# Nanobody variants against a BrnT family toxin

The target is a BrnT family toxin from Jiella.

Target sequence: MTFDWDEGKRRWLIDDRKIDFEDMKALFDGRPRLSYSYPRDGEDRTVSLGEINGRLFAVVWMWRGTTLWMITARRAWKREERHYLDMVERH

Starting nanobody, numbered sequentially like the target: EVQLVESGGGLVQPGGSLRLSCAASGRTISTFSMGWFRQAPGQEREFVALIWQFDDSTDYSDSAKGRFTISRDNAKNTVYLQMNSLKPEDTGVYFCAAFGMGRTPTQYWGQGTQVTVSS

Backbone model:
């Protein structure tokens, strides 16, 4: 799987949110992931929630050809965390 | 299995305002990210606005930014699109949509409401 992003956005996320797109690739390694998608600008935009190093993140992405293009990322809020845990059994 | 019914469309002059409503039934809108889309004759359906399920953050198309506002009222199970400074190019059928988060994403669509901006 090929990943890409805007390098200026990556630098901003590192500086402002302490999140690196390089680290977000792990969401797509087969670990449990919850997503929704909506059409935008002729292609689907997807939001995925997944756990990396014990913390829950959200990544916004879309396909560009066969490349997964990352748009932005953030840490999940508590409500998202509860929803993720309810959907992915913990027991 | 959520049903969505849009209302509030109509004929309006350029520069006018309309507020669209999307009443949901079957499931609460708090379990979805909600969006508005529009389609003019002979064109593909295009994104207008989205409000995120968990924090009510919003996203808009370039043509909607600064003029349109998406909001929701969980108590009334209703989503709104406030449209200001309307232009003839805003003419089309406006659809409400609900996007469910899951291992397989789900989408539910309303039947649409007509908005016509014409003098």

Every structure and outcome here is a computed prediction, with no binding measurements behind it.

## F99M + G102T

In the binder's CDR3, F99 packs against target Y36, Y38 and P39, while G102 makes a backbone-to-backbone hydrogen bond with target S35. How do methionine and threonine fare?

Prediction: Binding is weaker, so the starting design remains the incumbent, the best so far. No reliable pose emerges. Losing the flat ring or glycine's flexibility could be responsible.

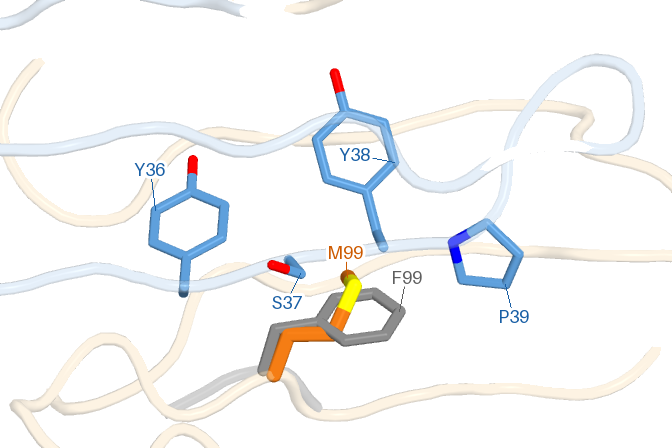
F99M on the earlier pose near target Y36, Y38 and P39, with the old side chain gray, the new orange and target residues blue. In every panel, a dashed line is a polar contact in that particular model; the description keeps to bonds found in a majority of the models.

## L50F + G102I

Binder L50, in CDR2, rests against target Y38, and G102 bonds to target S35. What if both grow?

Prediction: Binding is reduced, and the placement is uncertain. Either larger side chain might crowd the target's strand.

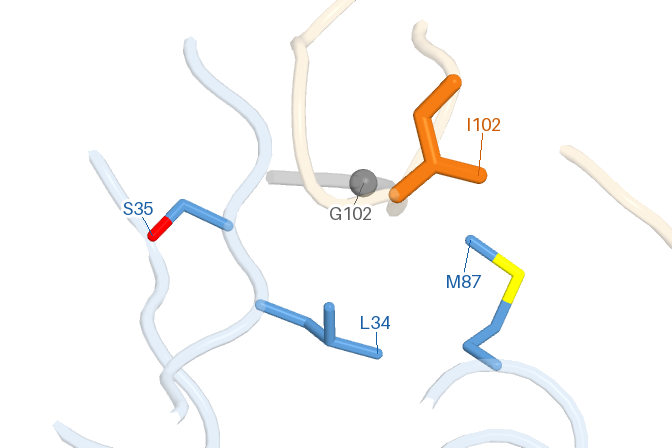
G102I on the earlier pose, near target L34, S35 and M87.

## F99N + G102M

Binder F99 covers target Y36, Y38 and P39, and G102 pairs with target S35. Can a polar asparagine and an unbranched methionine take over?

Prediction: This variant binds more weakly, with no dependable pose. Asparagine offers little packing surface, though methionine may share the blame.

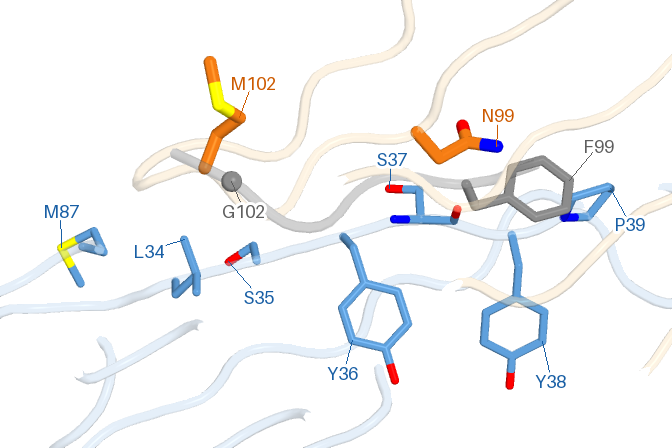
F99N and G102M with target L34 to P39 and M87.

## I29L + Q53W

Binder I29, in CDR1, has no lasting target contact, and Q53, in CDR2, only grazes target H83. What follows from leucine and tryptophan?

Prediction: Binding is improved, making this the incumbent. W53 packs against target Y36, R79, E80 and H83, with a backbone hydrogen bond to R79. Binder S30 also bonds to R79, while W52 and F54 trade some partners. Since L29 stays uninvolved, the broad indole bridging strand and helix is the likelier cause.

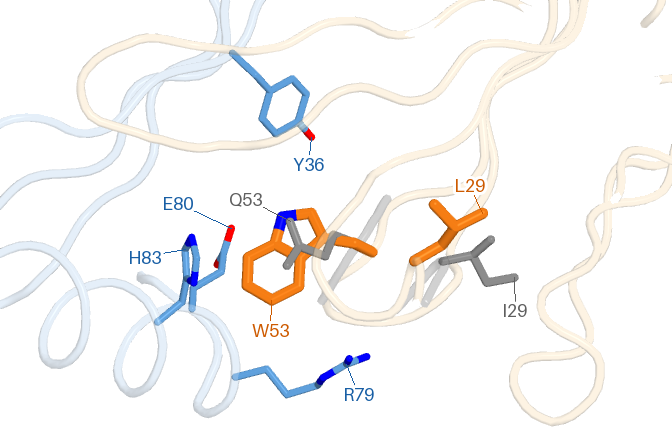
Q53W and I29L with target Y36, R79, E80 and H83.

## S30D + F99K

Binder S30 makes a backbone hydrogen bond to target R79, and F99 lies on target Y36, Y38 and P39. How are charges received here?

Prediction: Binding is much weaker, and no trustworthy pose is found. Burying lysine's charge in the ring's place may be costly, but aspartate's part is unknown.

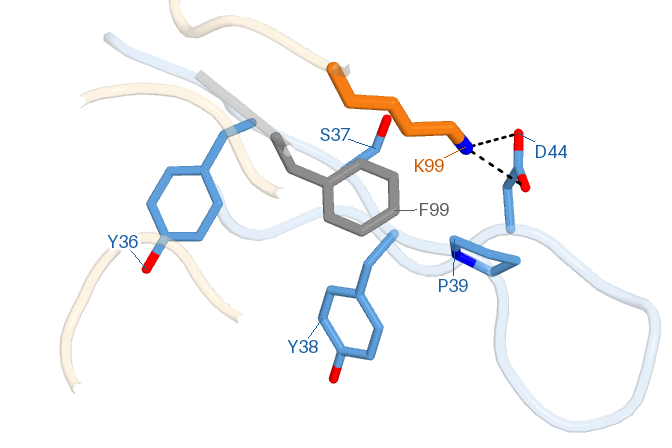
F99K with target Y36 to P39 and D44.

## S57G + R103Y

Binder S57, in CDR2, makes no consistent contact, while R103, in CDR3, leans on target L34. What do glycine and tyrosine do?

Prediction: Stronger binding makes this the new incumbent. Y103 reaches target L34, M87 and H91, while G57 has no steady partner. Added packing or removal of arginine's charge might help, as might a more flexible CDR2.

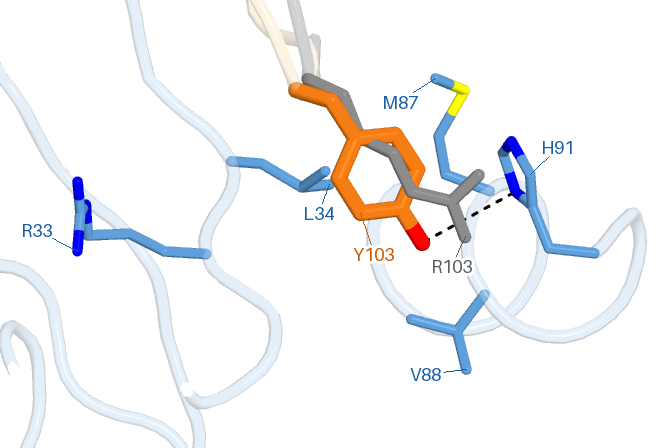
R103Y with target R33, L34, M87, V88 and H91.

## S30V + D59G

Binder S30 bonds through its backbone to target R79, and D59, in CDR2, forms a salt bridge with target R40. What happens without these polar side chains?

Prediction: Binding is sharply reduced, with no clear pose. Glycine cannot keep the salt bridge, and branched valine may distort CDR1; their effects cannot be separated.

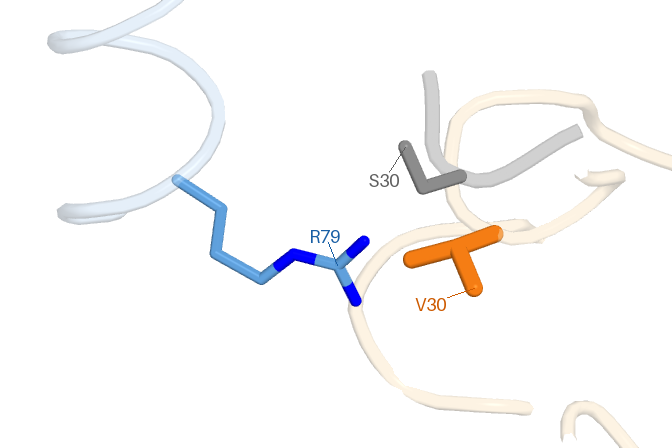
S30V beside target R79.

## L50I + F99Y

Binder L50 touches target Y38, and F99 touches target Y36, Y38 and P39. Do two conservative mutations matter?

Prediction: Binding is improved, and both enter the incumbent. Y99 covers target S37, Y38 and P39, with binder I50 and F47 also meeting P39. Binder F54 gains a backbone bond to target R79 as S30 loses its own, and binder S33 leaves target Y36. Keeping a six-membered ring while packing more closely around the proline may explain the gain.

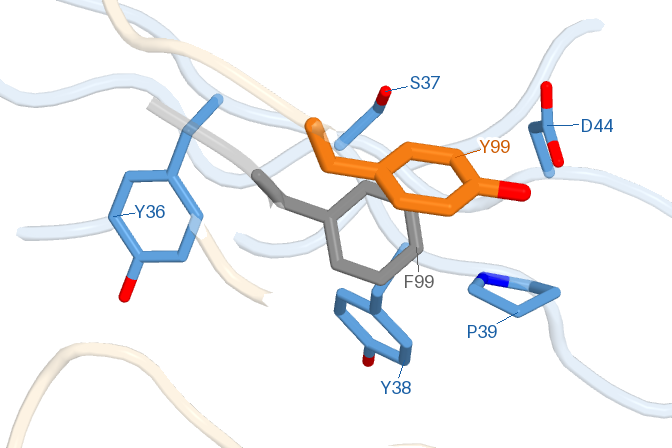
F99Y with target Y36 to P39 and D44.

## G100V + P105L

In CDR3, binder G100 brushes target S35 and Y36, while P105 sits against target S35, Y36, S37 and T46. What does extra hydrophobic bulk bring?

Prediction: The variant binds far more weakly and cannot be placed reliably. Glycine's unusual backbone angles and proline's rigidity may both shape this loop.

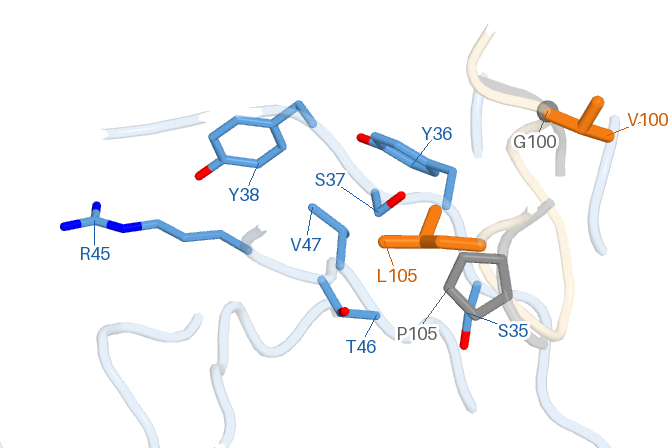
P105L and G100V on the earlier pose, near target S35 to Y38 and R45 to V47.

## Y99R + P105V

Binder Y99 lies along target S37 to P39, and P105 against target S35 to S37 and T46. How do arginine and valine compare?

Prediction: Binding is greatly reduced, leaving no credible pose. Replacing both rings plausibly costs packing and loop rigidity.

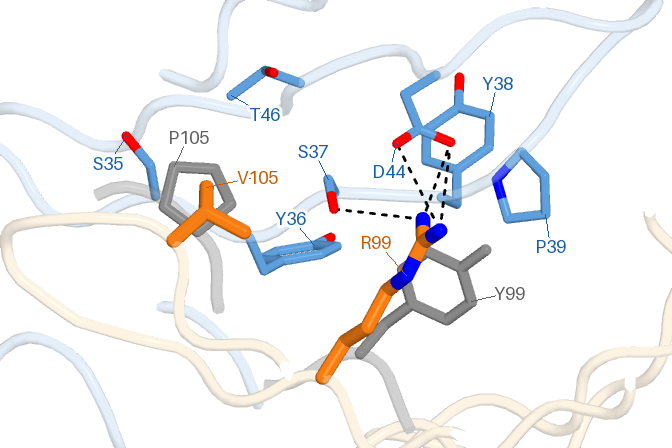
P105V and Y99R with target S35 to P39, D44 and T46.

## D55E + G102D

Binder D55, in CDR2, scarcely reaches target R79, and G102 pairs with target S35. What comes of lengthening one acid and adding another?

Prediction: Binding is much weaker. E55 meets target W77 and D102 keeps the backbone bond, but the pose shifts: binder F47 and I50 leave target P39, and W53 leaves target Y36. Every variant replacing G102 has lost ground, suggesting little room there, although each carries a second mutation.

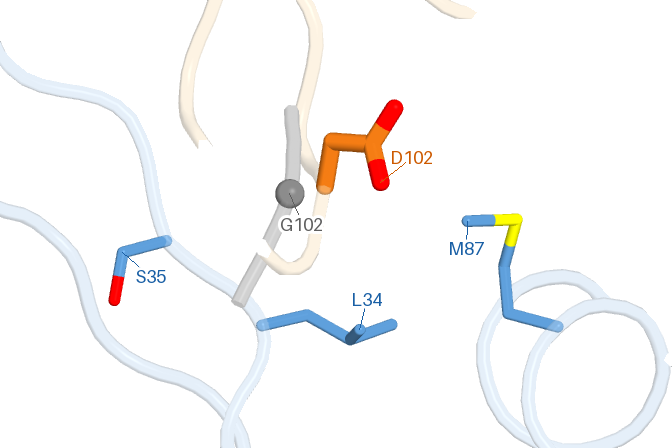
G102D with target L34, S35 and M87.

## W53Y + Y103I

Binder W53 spans target Y36, R79, E80 and H83, while Y103 now rests on target R33. What is the effect of shrinking both?

Prediction: Binding is far weaker, and the model settles on no reliable pose. Tyrosine may not span the tryptophan's site, though isoleucine could contribute too.

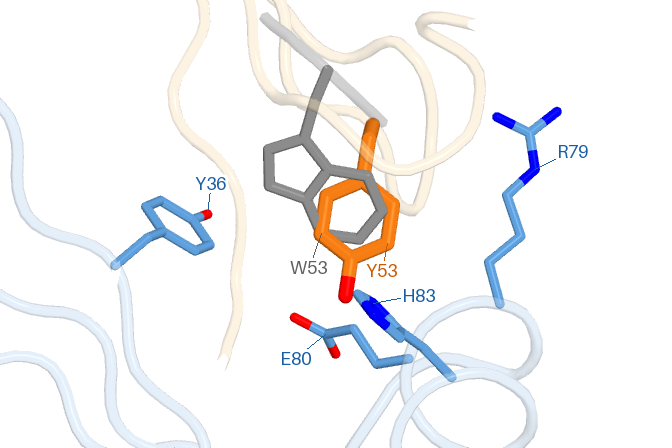
W53Y with target Y36, R79, E80 and H83.

## I50L + Y103A

Binder I50 contacts target P39, and Y103 contacts target R33. What if leucine returns and the tyrosine is trimmed to alanine?

Prediction: Binding is stronger, and this variant becomes the incumbent. L50 keeps the P39 contact, while A103 only skims target R33 and S35. The contacts do not explain the gain, but a large side chain at 103 appears unnecessary.

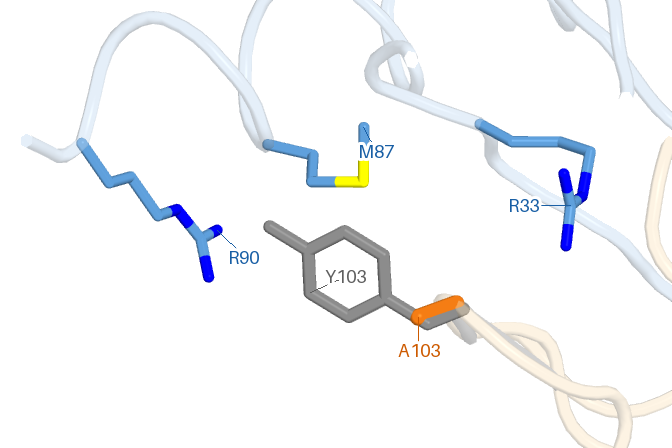
Y103A with target R33, M87 and R90.

## W53F + M101Q

Binder W53 touches target Y36, R79, E80 and H83, and M101, in CDR3, packs against target L34 and H83. How do a smaller ring and an amide perform?

Prediction: Binding is heavily reduced. F53 keeps only Y36 and H83, Q101 moves to Y36, and binder F54 loses target W77 and R79. The grip on the helix seems to loosen, through either mutation or both.

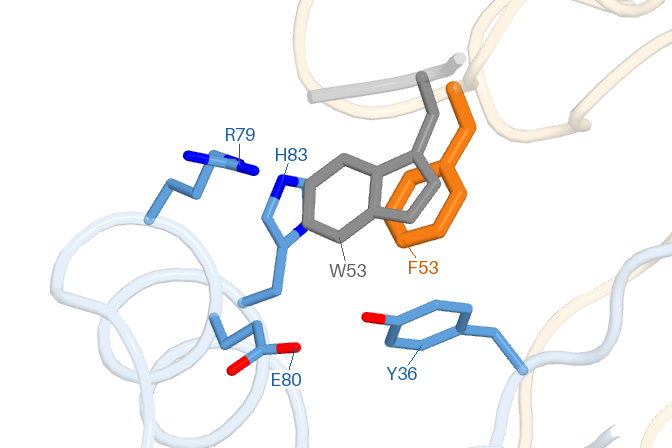
W53F with target Y36, R79, E80 and H83.

## T31Y + F54M

Binder T31, in CDR1, just reaches target H83. F54, in CDR2, packs on target W77 and makes a backbone bond to R79. What results from adding one ring and removing another?

Prediction: The variant binds more weakly. Y31 packs against H83, and M54 keeps the bond while touching W77, R79 and E80. These added contacts leave the decline unexplained.

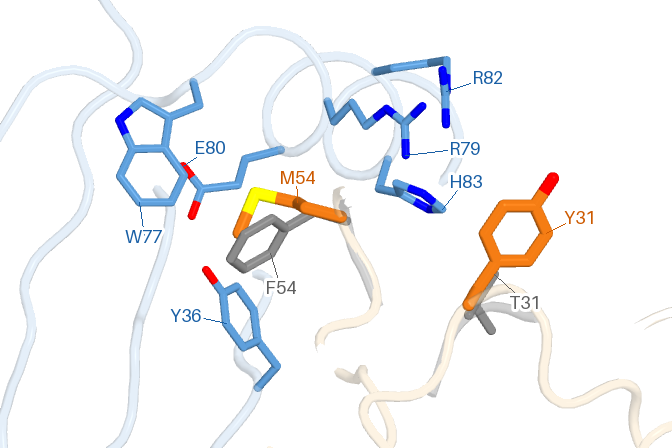
F54M and T31Y with target Y36, W77, R79, E80, R82 and H83.

## W52R + Q107E

Binder W52, in CDR2, packs against target Y38, and Q107, in CDR3, hydrogen-bonds to target D44. How does charging both play out?

Prediction: Binding is reduced. R52 and E107 merely graze target Y36 and S37, respectively, and binder F47 and L50 lose target P39. Lost aromatic packing and repulsion from D44 are both plausible causes.

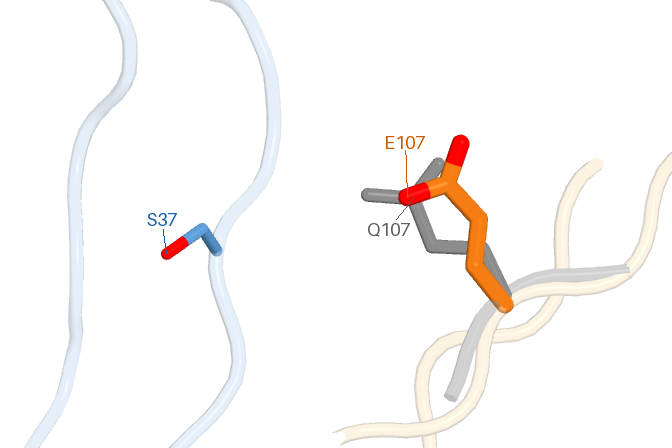
Q107E near target S37, with the old binder laid onto the new pose.

## F54Y + Y99H

Binder F54 contacts target W77 and R79, and Y99 covers target S37 to P39. Will other aromatic rings serve?

Prediction: Binding is much weaker. Y54 keeps its predecessor's contacts, but H99 loses Y38. The smaller, more polar histidine is the likelier culprit, though it is not tested alone.

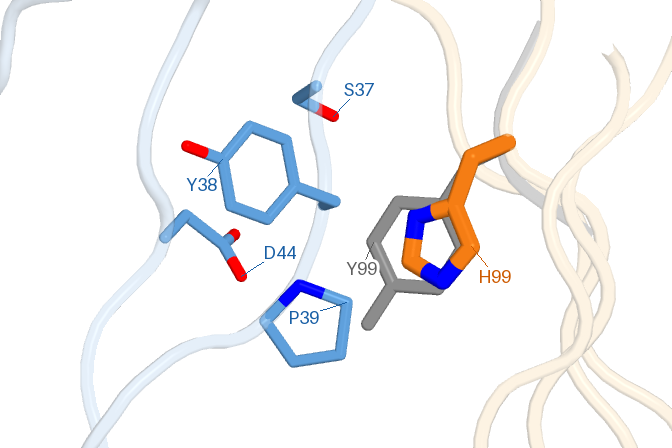
Y99H with target S37, Y38, P39 and D44.

## D59Q + Q107R

Binder D59 now hardly meets target R40, while Q107 hydrogen-bonds to target D44. What do glutamine and arginine change?

Prediction: Binding is essentially unchanged, and the incumbent stays. R107 forms a salt bridge with D44, and Q59 has no stable contact. The cost of stripping water from the charges may offset their attraction.

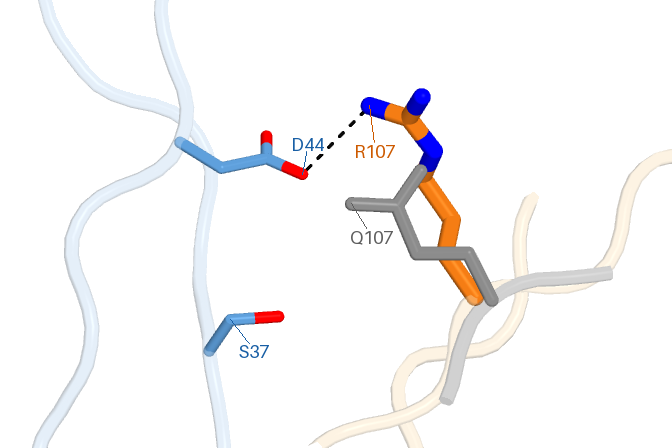
Q107R with target S37 and D44.

## The final design

The best design carries I29L + Q53W + S57G + F99Y + R103A. Its modelled interface is confident, and its predicted binding is far stronger than the starting nanobody's.

Final sequence: EVQLVESGGGLVQPGGSLRLSCAASGRTLSTFSMGWFRQAPGQEREFVALIWWFDDGTDYSDSAKGRFTISRDNAKNTVYLQMNSLKPEDTGVYFCAAYGMGATPTQYWGQGTQVTVSS

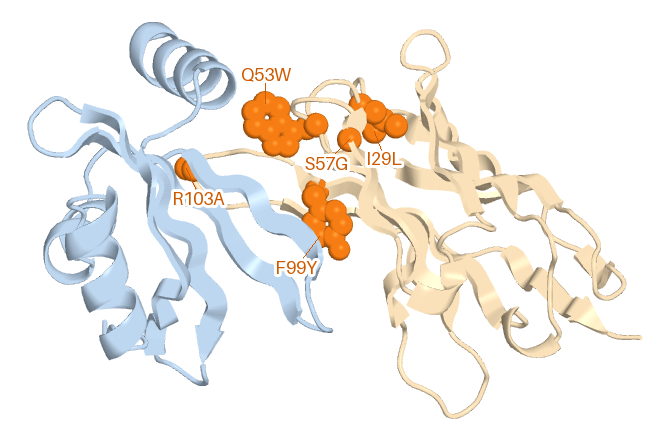
The final complex, with the target pale blue, the binder pale orange and side chains that differ from the start as orange spheres.

## What this target wants

Because mutations come in pairs, single-position preferences are inferences. Along the target's L34 to P39 strand, the predictions favor tyrosine or phenylalanine at binder position 99 and tryptophan at 52 against Y38. Binder F37, F47 and leucine or isoleucine at 50 surround target P39. In CDR3, they favor keeping G100, G102 with its backbone bond to target S35, and the rigid P105.

Toward the target's helix, they favor tryptophan at binder 53, spanning Y36, R79, E80 and H83, supported by binder F54 on target W77 and M101 on target L34 and H83. Alanine suffices at binder 103, and glutamine or arginine at 107 can meet target D44.

They disfavor charged or smaller side chains at binder 99, smaller rings at 53, bulk at 100 or 102, and an acid facing target D44. Extra contacts alone do not ensure stronger predicted binding.